# Tuning a minibinder against a Pseudoalteromonas DUF4826 protein

The target, a DUF4826 domain-containing protein from Pseudoalteromonas (possibly one domain of it): MTNQDTQINEEELQQQIAQWQHTALQTAQKYLAEKGILGLNIQATESRTLPPVCGVWKIKDNKGKGYWVISGKMPTDSMPVSGAATARDALKHFSYQWQMKADKILNAERVDPMQVDYANILIHHAQGLYELADNEQLWANEAS

The starting 78-residue minibinder: MSAEVRIRIEAELAQAKKNQEVIERNLARVKAKHKADKADGGVGEEQLIQSKRQVGVVGRMLSDVDKEIARLEAKLAQ

The predicted pose of the binder on its target:
């Protein structure tokens, strides 16, 4: 007697989560490498993934300089590690940064429809990041 | 408090006030959207729930920034 579809679906889901996590990390590393930041060391214990939405990666380069990088179902971005104390804080700070960027676009004297669309995408994702950071359930389970 | 610490706190406060201004504008915009959705007899209940949720999220963001500003101002007053 087998629950073959259920077991295959769960194994497939776990594989998809692992593949997503791997891809999101590679995206973050590539983002920094394209900026000339090399010798990357991922601080796994301080990083956080929230599949299938985002990974918030704490990464040090070969000179010991630290970065927070966000990747996943949103634009990839980074900030200096001094910008946030934890991955949860980094989500909140990325949320503020993207709202700031969107506001600058929307208040510019010349705003075309494509830039308006981009600004609204930033606001949408910024609100989503804040909801993730504000969800106590997602962060409380790590303490146990 | 050292001059270095004061300069750092003042920079944080300036950034927090800038964030506050932006979030206030975004809050006004999501409130206007939700008000328009409520007035529009053609929007569905899911759209109304989603636009109300957005008002809640941005409102909580503003509350958090207000608290951070108050905290930083209190530190500078010591």
């Amino acid at each position: 007697m087998t629950n073959q579809d259920t077991q295959i679906n769960e194994e497939e889901l776990q594989q998809q989560i692992a593949q997503w996590q791997h891809t999101a990390l590679q995206t973050a590393q590539k983002y920094l490498a394209e900026k000339g930041i090399l010798g990357l060391n991922i601080q796994a214990t301080e990083s956080r993934t929230l599949p299938p939405v985002c990974g918030v990666w704490k990464i040090k380069d070969n000179k010991g300089k630290g970065y927070w990088v966000i990747s996943g179902k949103m634009p990839t971005d980074s900030m200096p590690v001094s910008g946030a104390a934890t991955a949860r804080d980094a989500l909140k700070h990325f949320s503020y940064q993207w709202q700031m960027k969107a506001d600058k676009i929307l208040n510019a004297e010349r705003v075309d429809p494509m830039q308006v669309d981009y600004a609204n995408i930033l606001i949408h994702h910024a609100q989503g990041l804040y909801e993730l950071a504000d969800n106590e359930q997602l962060w409380a389970n790590e303490a146990s | 408090m050292s001059a270095e610490v004061r300069i750092r706190i003042e920079a944080e406060l300036a950034q927090a006030k800038k964030n506050q201004e932006v979030i206030e504008r975004n809050l006004a915009r999501v409130k206007a959207k939700h008000k328009a959705d409520k007035a529009d007899g053609g929007v569905g209940e899911e759209q109304l729930i989603q636009s109300k949720r957005q008002v809640g999220v941005v409102g909580r963001m503003l509350s958090d920034v207000d608290k951070e500003i108050a905290r930083l101002e209190a530190k500078l007053a010591q």

The site was a helical face offering greasy surfaces (Y96, M100, Y130), amides (Q99, Q127) and acids (D103, E131, D134). Binder helix 1 lay along Y96 to D103, while helix 2 reached from Y96 to D134. Swaps always refer to the binder, and residues numbered above 78 to the target. All structures and binding outcomes here came from computation, not experiment.

## N19F + N26R + R53V + Q54R

Predicted affinity decreased with these swaps, which spanned both helices. They removed N26's hydrogen bond to Q99 and R53's salt bridge with E131, and enlarged position 19 beside Y96. The variant had no reliable pose, so the cause remained unclear.

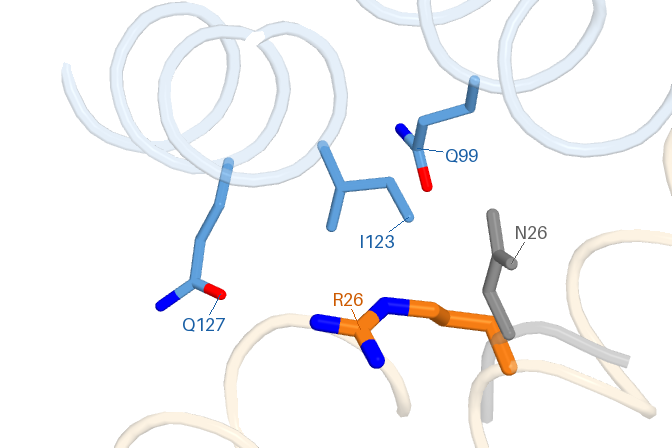
N26R near target Q99, I123 and Q127, with the old side chain gray, the new one orange and target residues blue. In every panel, a dashed line is a polar contact in that particular model; the text follows the consensus of the predictions, so the two can differ.

## Q15L + V22T + R60H + V65S

This variant brought a large decrease in predicted affinity. V22 (helix 1) had rested against Q99, M100 and D103, and V65 (helix 2) against Y96. Both became polar, while histidine was a poor substitute for R60's charge beside D134. No dependable pose emerged to test these explanations.

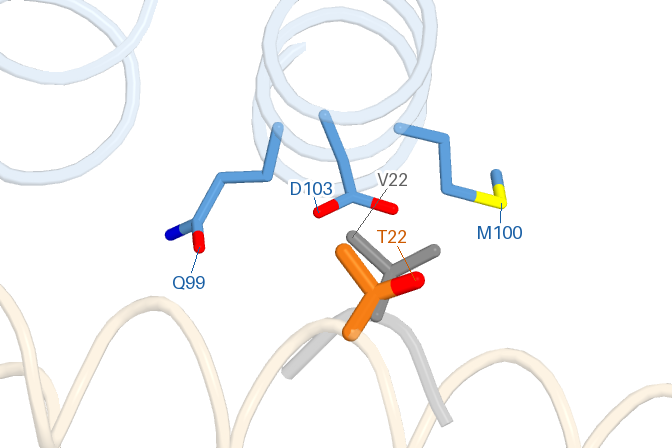
V22T with target Q99, M100 and D103.

## V22I + R60D

Predicted affinity decreased relative to the start, and placement was uncertain. Isoleucine added bulk at position 22, and aspartate put a negative charge where R60 had paired with acidic D134. Crowding or repulsion could have been responsible.

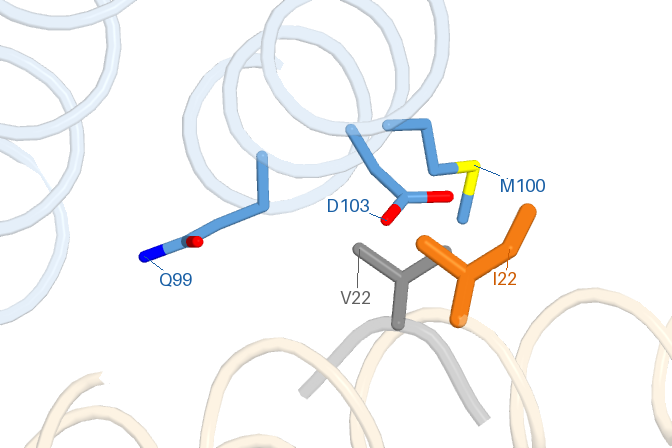
V22I beside target Q99, M100 and D103.

## K18I + R29K + Q54E + M61I

These swaps decreased predicted affinity. On helix 1, K18 had leaned on M100; on helix 2, M61 had nestled among Y96, Q99 and Y130. Branched isoleucine may have fitted less well than those flexible chains, but no trustworthy pose showed it.

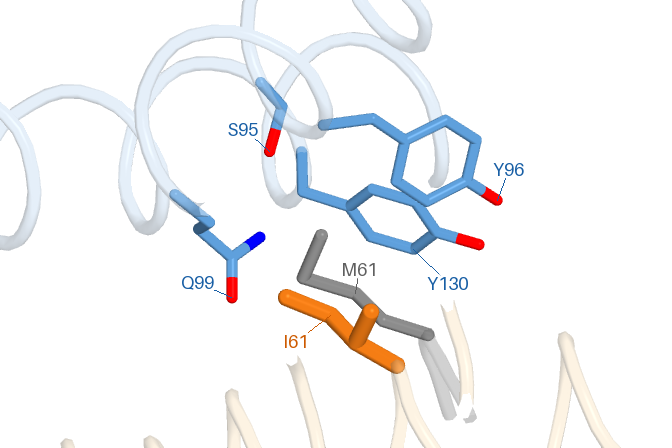
M61I among target S95, Y96, Q99 and Y130.

## I23N + D64I

A steep decrease in predicted affinity followed this pair. I23 on helix 1 had covered Y96, and D64 on helix 2 had hydrogen-bonded to Y130. Asparagine offered less greasy surface and isoleucine could not make that bond, though the pose was too uncertain to assign blame.

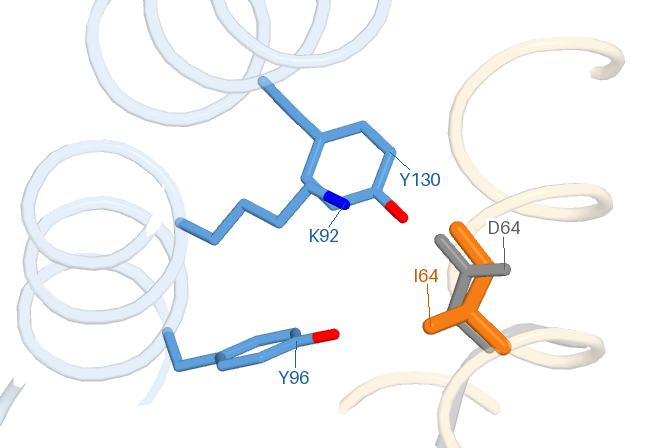
D64I with target K92, Y96 and Y130, the variant laid onto the earlier design's pose.

## N19E + V57T

Predicted affinity increased, making this the best design so far. Position 19 kept its contact with Y96 and now reached M100. On helix 2, threonine preserved valine's packing against Q127, Y130 and E131, while its hydroxyl added a hydrogen bond to E131.

M61's backbone also gained a hydrogen bond to Y96, and D64's unfavorable approach to D134 disappeared. Either swap could have driven the gain.

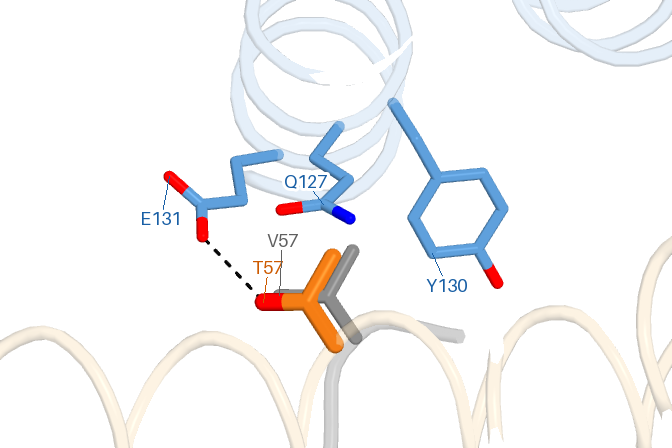
V57T against target Q127, Y130 and E131.

## V22A

This single swap increased predicted affinity greatly and was carried forward. Alanine retained M100 and D103 but gave up Q99, and V58 lost its packing on Q127. In exchange, R25 settled against D103, and N26 gained contact with I123 and a hydrogen bond to Q99's backbone. The smaller side chain probably let helix 1 seat more snugly.

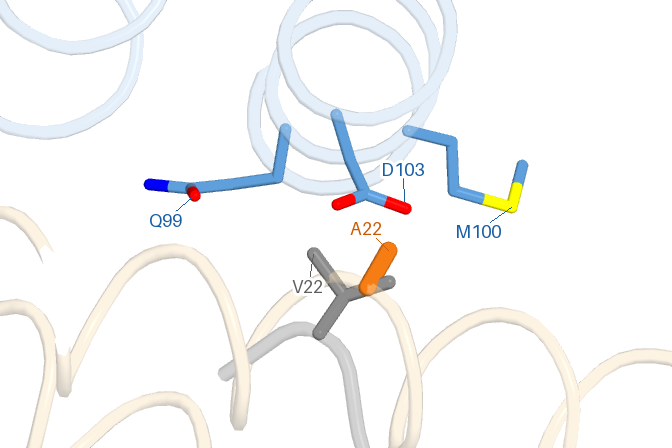
V22A facing target Q99, M100 and D103.

## R25L

Against the V22A design, predicted affinity decreased sharply. R25, on helix 1, had both packed against D103 and formed a salt bridge with it. Leucine could not pair with the acid, and the pose became unreliable, suggesting that this charge pair was an anchor.

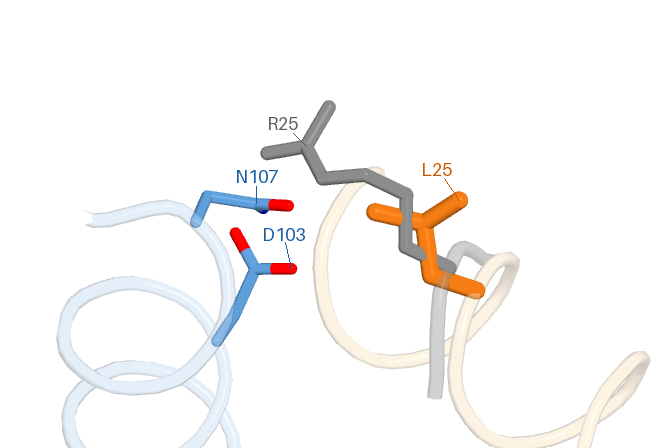
R25L near target D103 and N107.

## K18Q + E19Q + M61F + V65A

The result was a large decrease in predicted affinity. F61 kept methionine's partners and added A126, but Q19 left Y96 and A65 only grazed it. Position 18 stayed marginal. Thinner coverage of Y96 may have outweighed the extra reach.

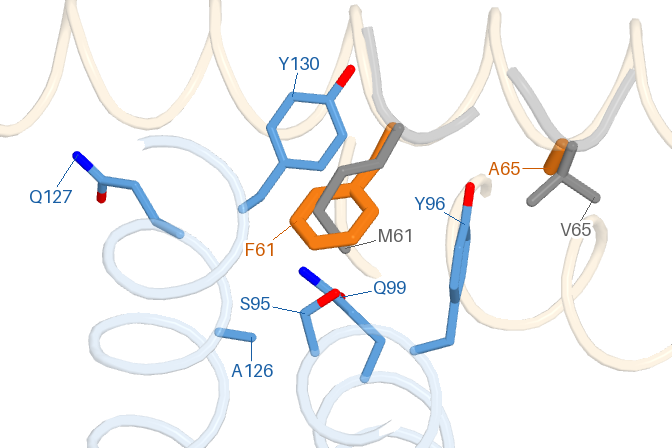
M61F and V65A with target S95, Y96, Q99, A126, Q127 and Y130.

## R53H + V58W

Predicted affinity decreased markedly with these helix 2 swaps. R53's salt bridge with E131 was given up, and a bulky ring replaced a valine that had merely brushed Q99. Without a credible pose, their effects could not be separated.

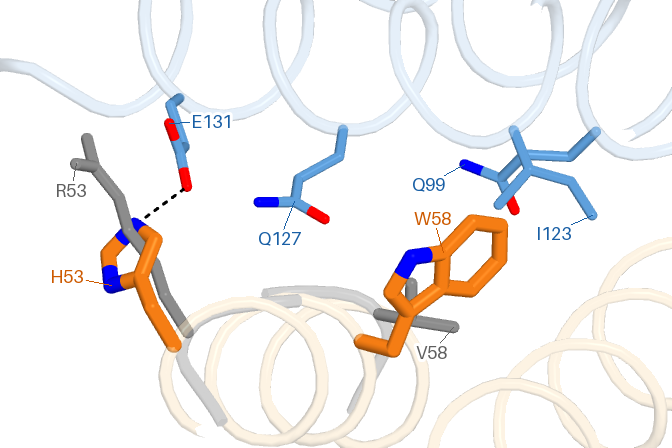
R53H and V58W near target Q99, I123, Q127 and E131.

## K18R + E19D + R25D + Q54T

This combination decreased predicted affinity substantially. D19 gained a hydrogen bond to Y96 but lost M100, and T54 kept the bond to Q127. However, D25 made no lasting contact, A22 left D103, and N26 lost its bond to Q99's backbone. Replacing D103's positive partner with an acid was a likely culprit, consistent with R25L.

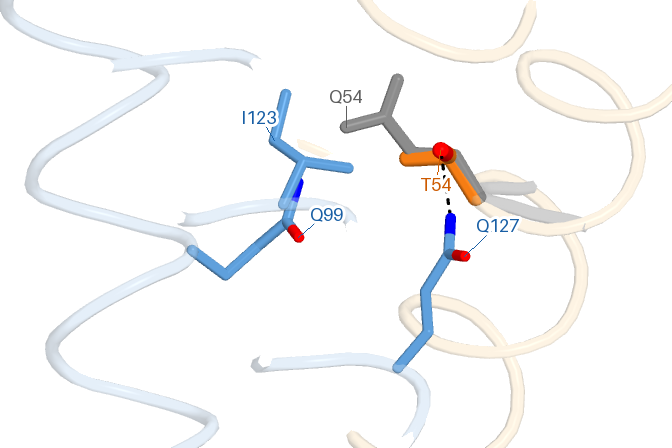
Q54T with target Q99, I123 and Q127, the old binder laid onto the new pose.

## M61Y + V65W

Placing these aromatics on helix 2 caused a large decrease in predicted affinity. The pose shifted: Y61 traded S95 and Q99 for K92 and H93, and W65 moved from Y96 to H93. E19 lost Y96 and M100, and A22 also lost M100. The added bulk apparently pulled helix 1 off its greasy patch.

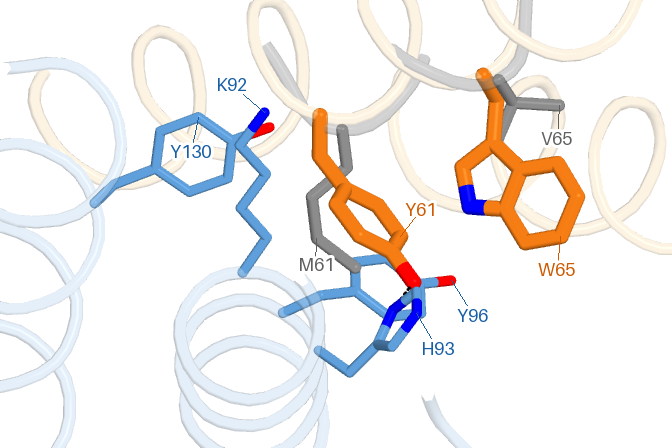
M61Y and V65W with target K92, H93, Y96 and Y130, the old binder laid onto the new pose.

## Q15A + I23Y + Q54R + V65I

Predicted affinity decreased a great deal. Y23 added a hydrogen bond to Y96's backbone, R54 added one to H124, and I65 stayed on Y96. Yet packing was lost between E19 and Y96, R25 and D103, and N26 and I123. The new bonds seemingly failed to offset a poorer fit along helix 1.

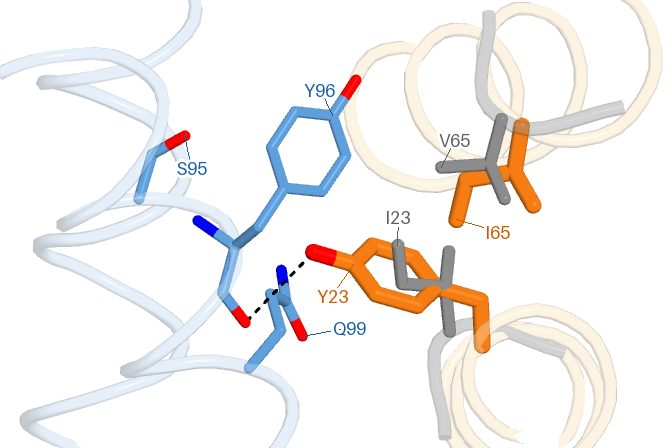
I23Y and V65I beside target S95, Y96 and Q99.

## V58W

On its own, this swap produced a large decrease in predicted affinity. Tryptophan reached well beyond valine, lying against Q99, I123 and Q127 and hydrogen-bonding to Q127. But Q54 lost its own bond to Q127, and M61 left S95. In these surroundings, the ring may have crowded its neighbors.

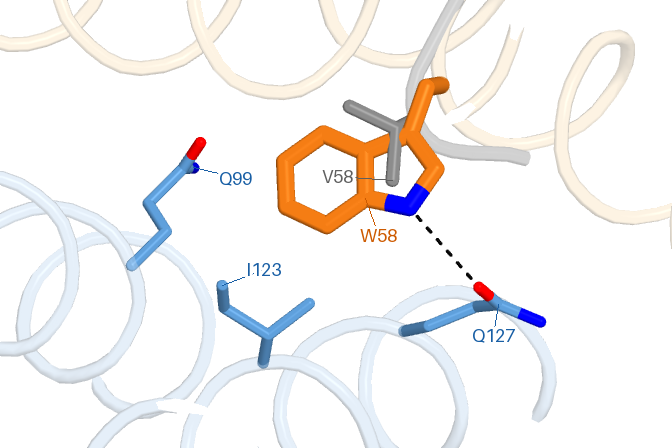
V58W against target Q99, I123 and Q127.

## I7A + I23L + Q54D + V58W

Predicted affinity increased over the V22A design, and this variant became the best design so far. W58 made the same contacts as before, but now the shorter D54 hydrogen-bonded to Q127 alongside it. L23 left Y96 and gained a backbone hydrogen bond to Q99, and D64 packed against Y130. Position 7, on helix 1, stayed out of the interface.

The gain came despite losing R53's salt bridge and M61's contacts with S95 and Q99. The accompanying swaps perhaps made room for tryptophan, though none was tried alone.

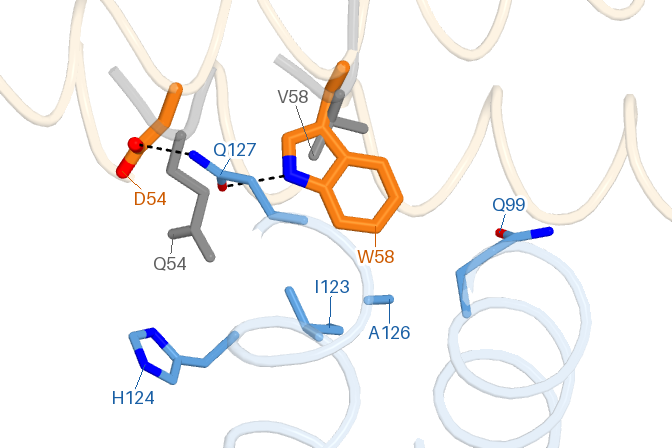
V58W and Q54D with target Q99, I123, H124, A126 and Q127.

## R29Y + D64N

This pair decreased predicted affinity heavily. R29 on helix 1 had formed a salt bridge with D103 and touched L106, while D64 had paired with K92 and bonded to Y130. With both charges gone, the binder adopted a different pose: Y29 met M114, and N64 bonded to the backbone of target G72 and M74. Those charge pairs had plausibly helped fix its orientation.

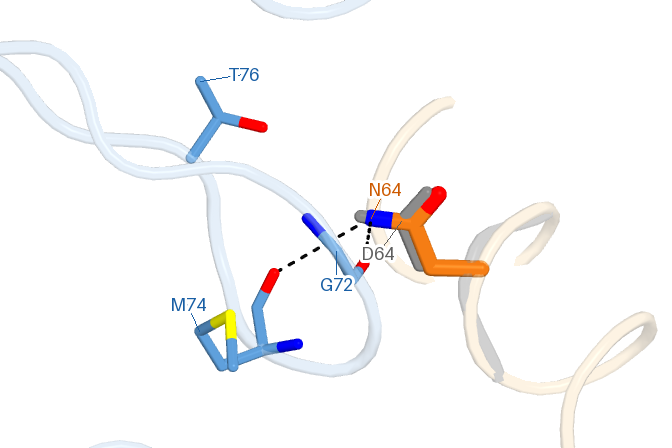
D64N near target G72, M74 and T76, the old binder laid onto the new pose.

## The final design

The best design overall carried I7A + N19E + V22A + I23L + Q54D + V57T + V58W. Its predicted affinity was far above the start's, and its interface was confidently modelled.

Final sequence: MSAEVRARIEAELAQAKKEQEALERNLARVKAKHKADKADGGVGEEQLIQSKRDVGTWGRMLSDVDKEIARLEAKLAQ

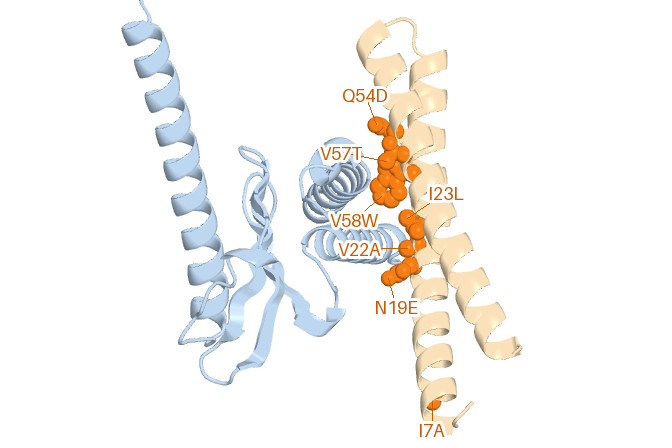
The whole final complex, target pale blue and binder pale orange, with side chains that differ from the start as orange spheres.

## What this target wants

On helix 1, the predictions favored a small side chain at 22 against M100 and D103, and a positive charge at 25 facing D103. These were the clearest lessons, because single swaps tested them. In the best model, R29 also paired with D103, E19 covered Y96 and M100, and L23 and N26 hydrogen-bonded to Q99.

On helix 2, the favored arrangement had T57's hydroxyl at E131, opposite charges at R60–D134 and D64–K92, and moderately sized greasy residues, M61 and V65, on Y96. W58 was favored only with its accompanying swaps, including D54 beside Q127.

The predictions argued against losing the charge at 25 or adding tryptophan at 58 alone. Less certainly, since other swaps came along, they disfavored aromatics at 61 and 65 and losing the charges at 29, 60 and 64. New contacts were a poor bargain when they came at the cost of helix 1's fit.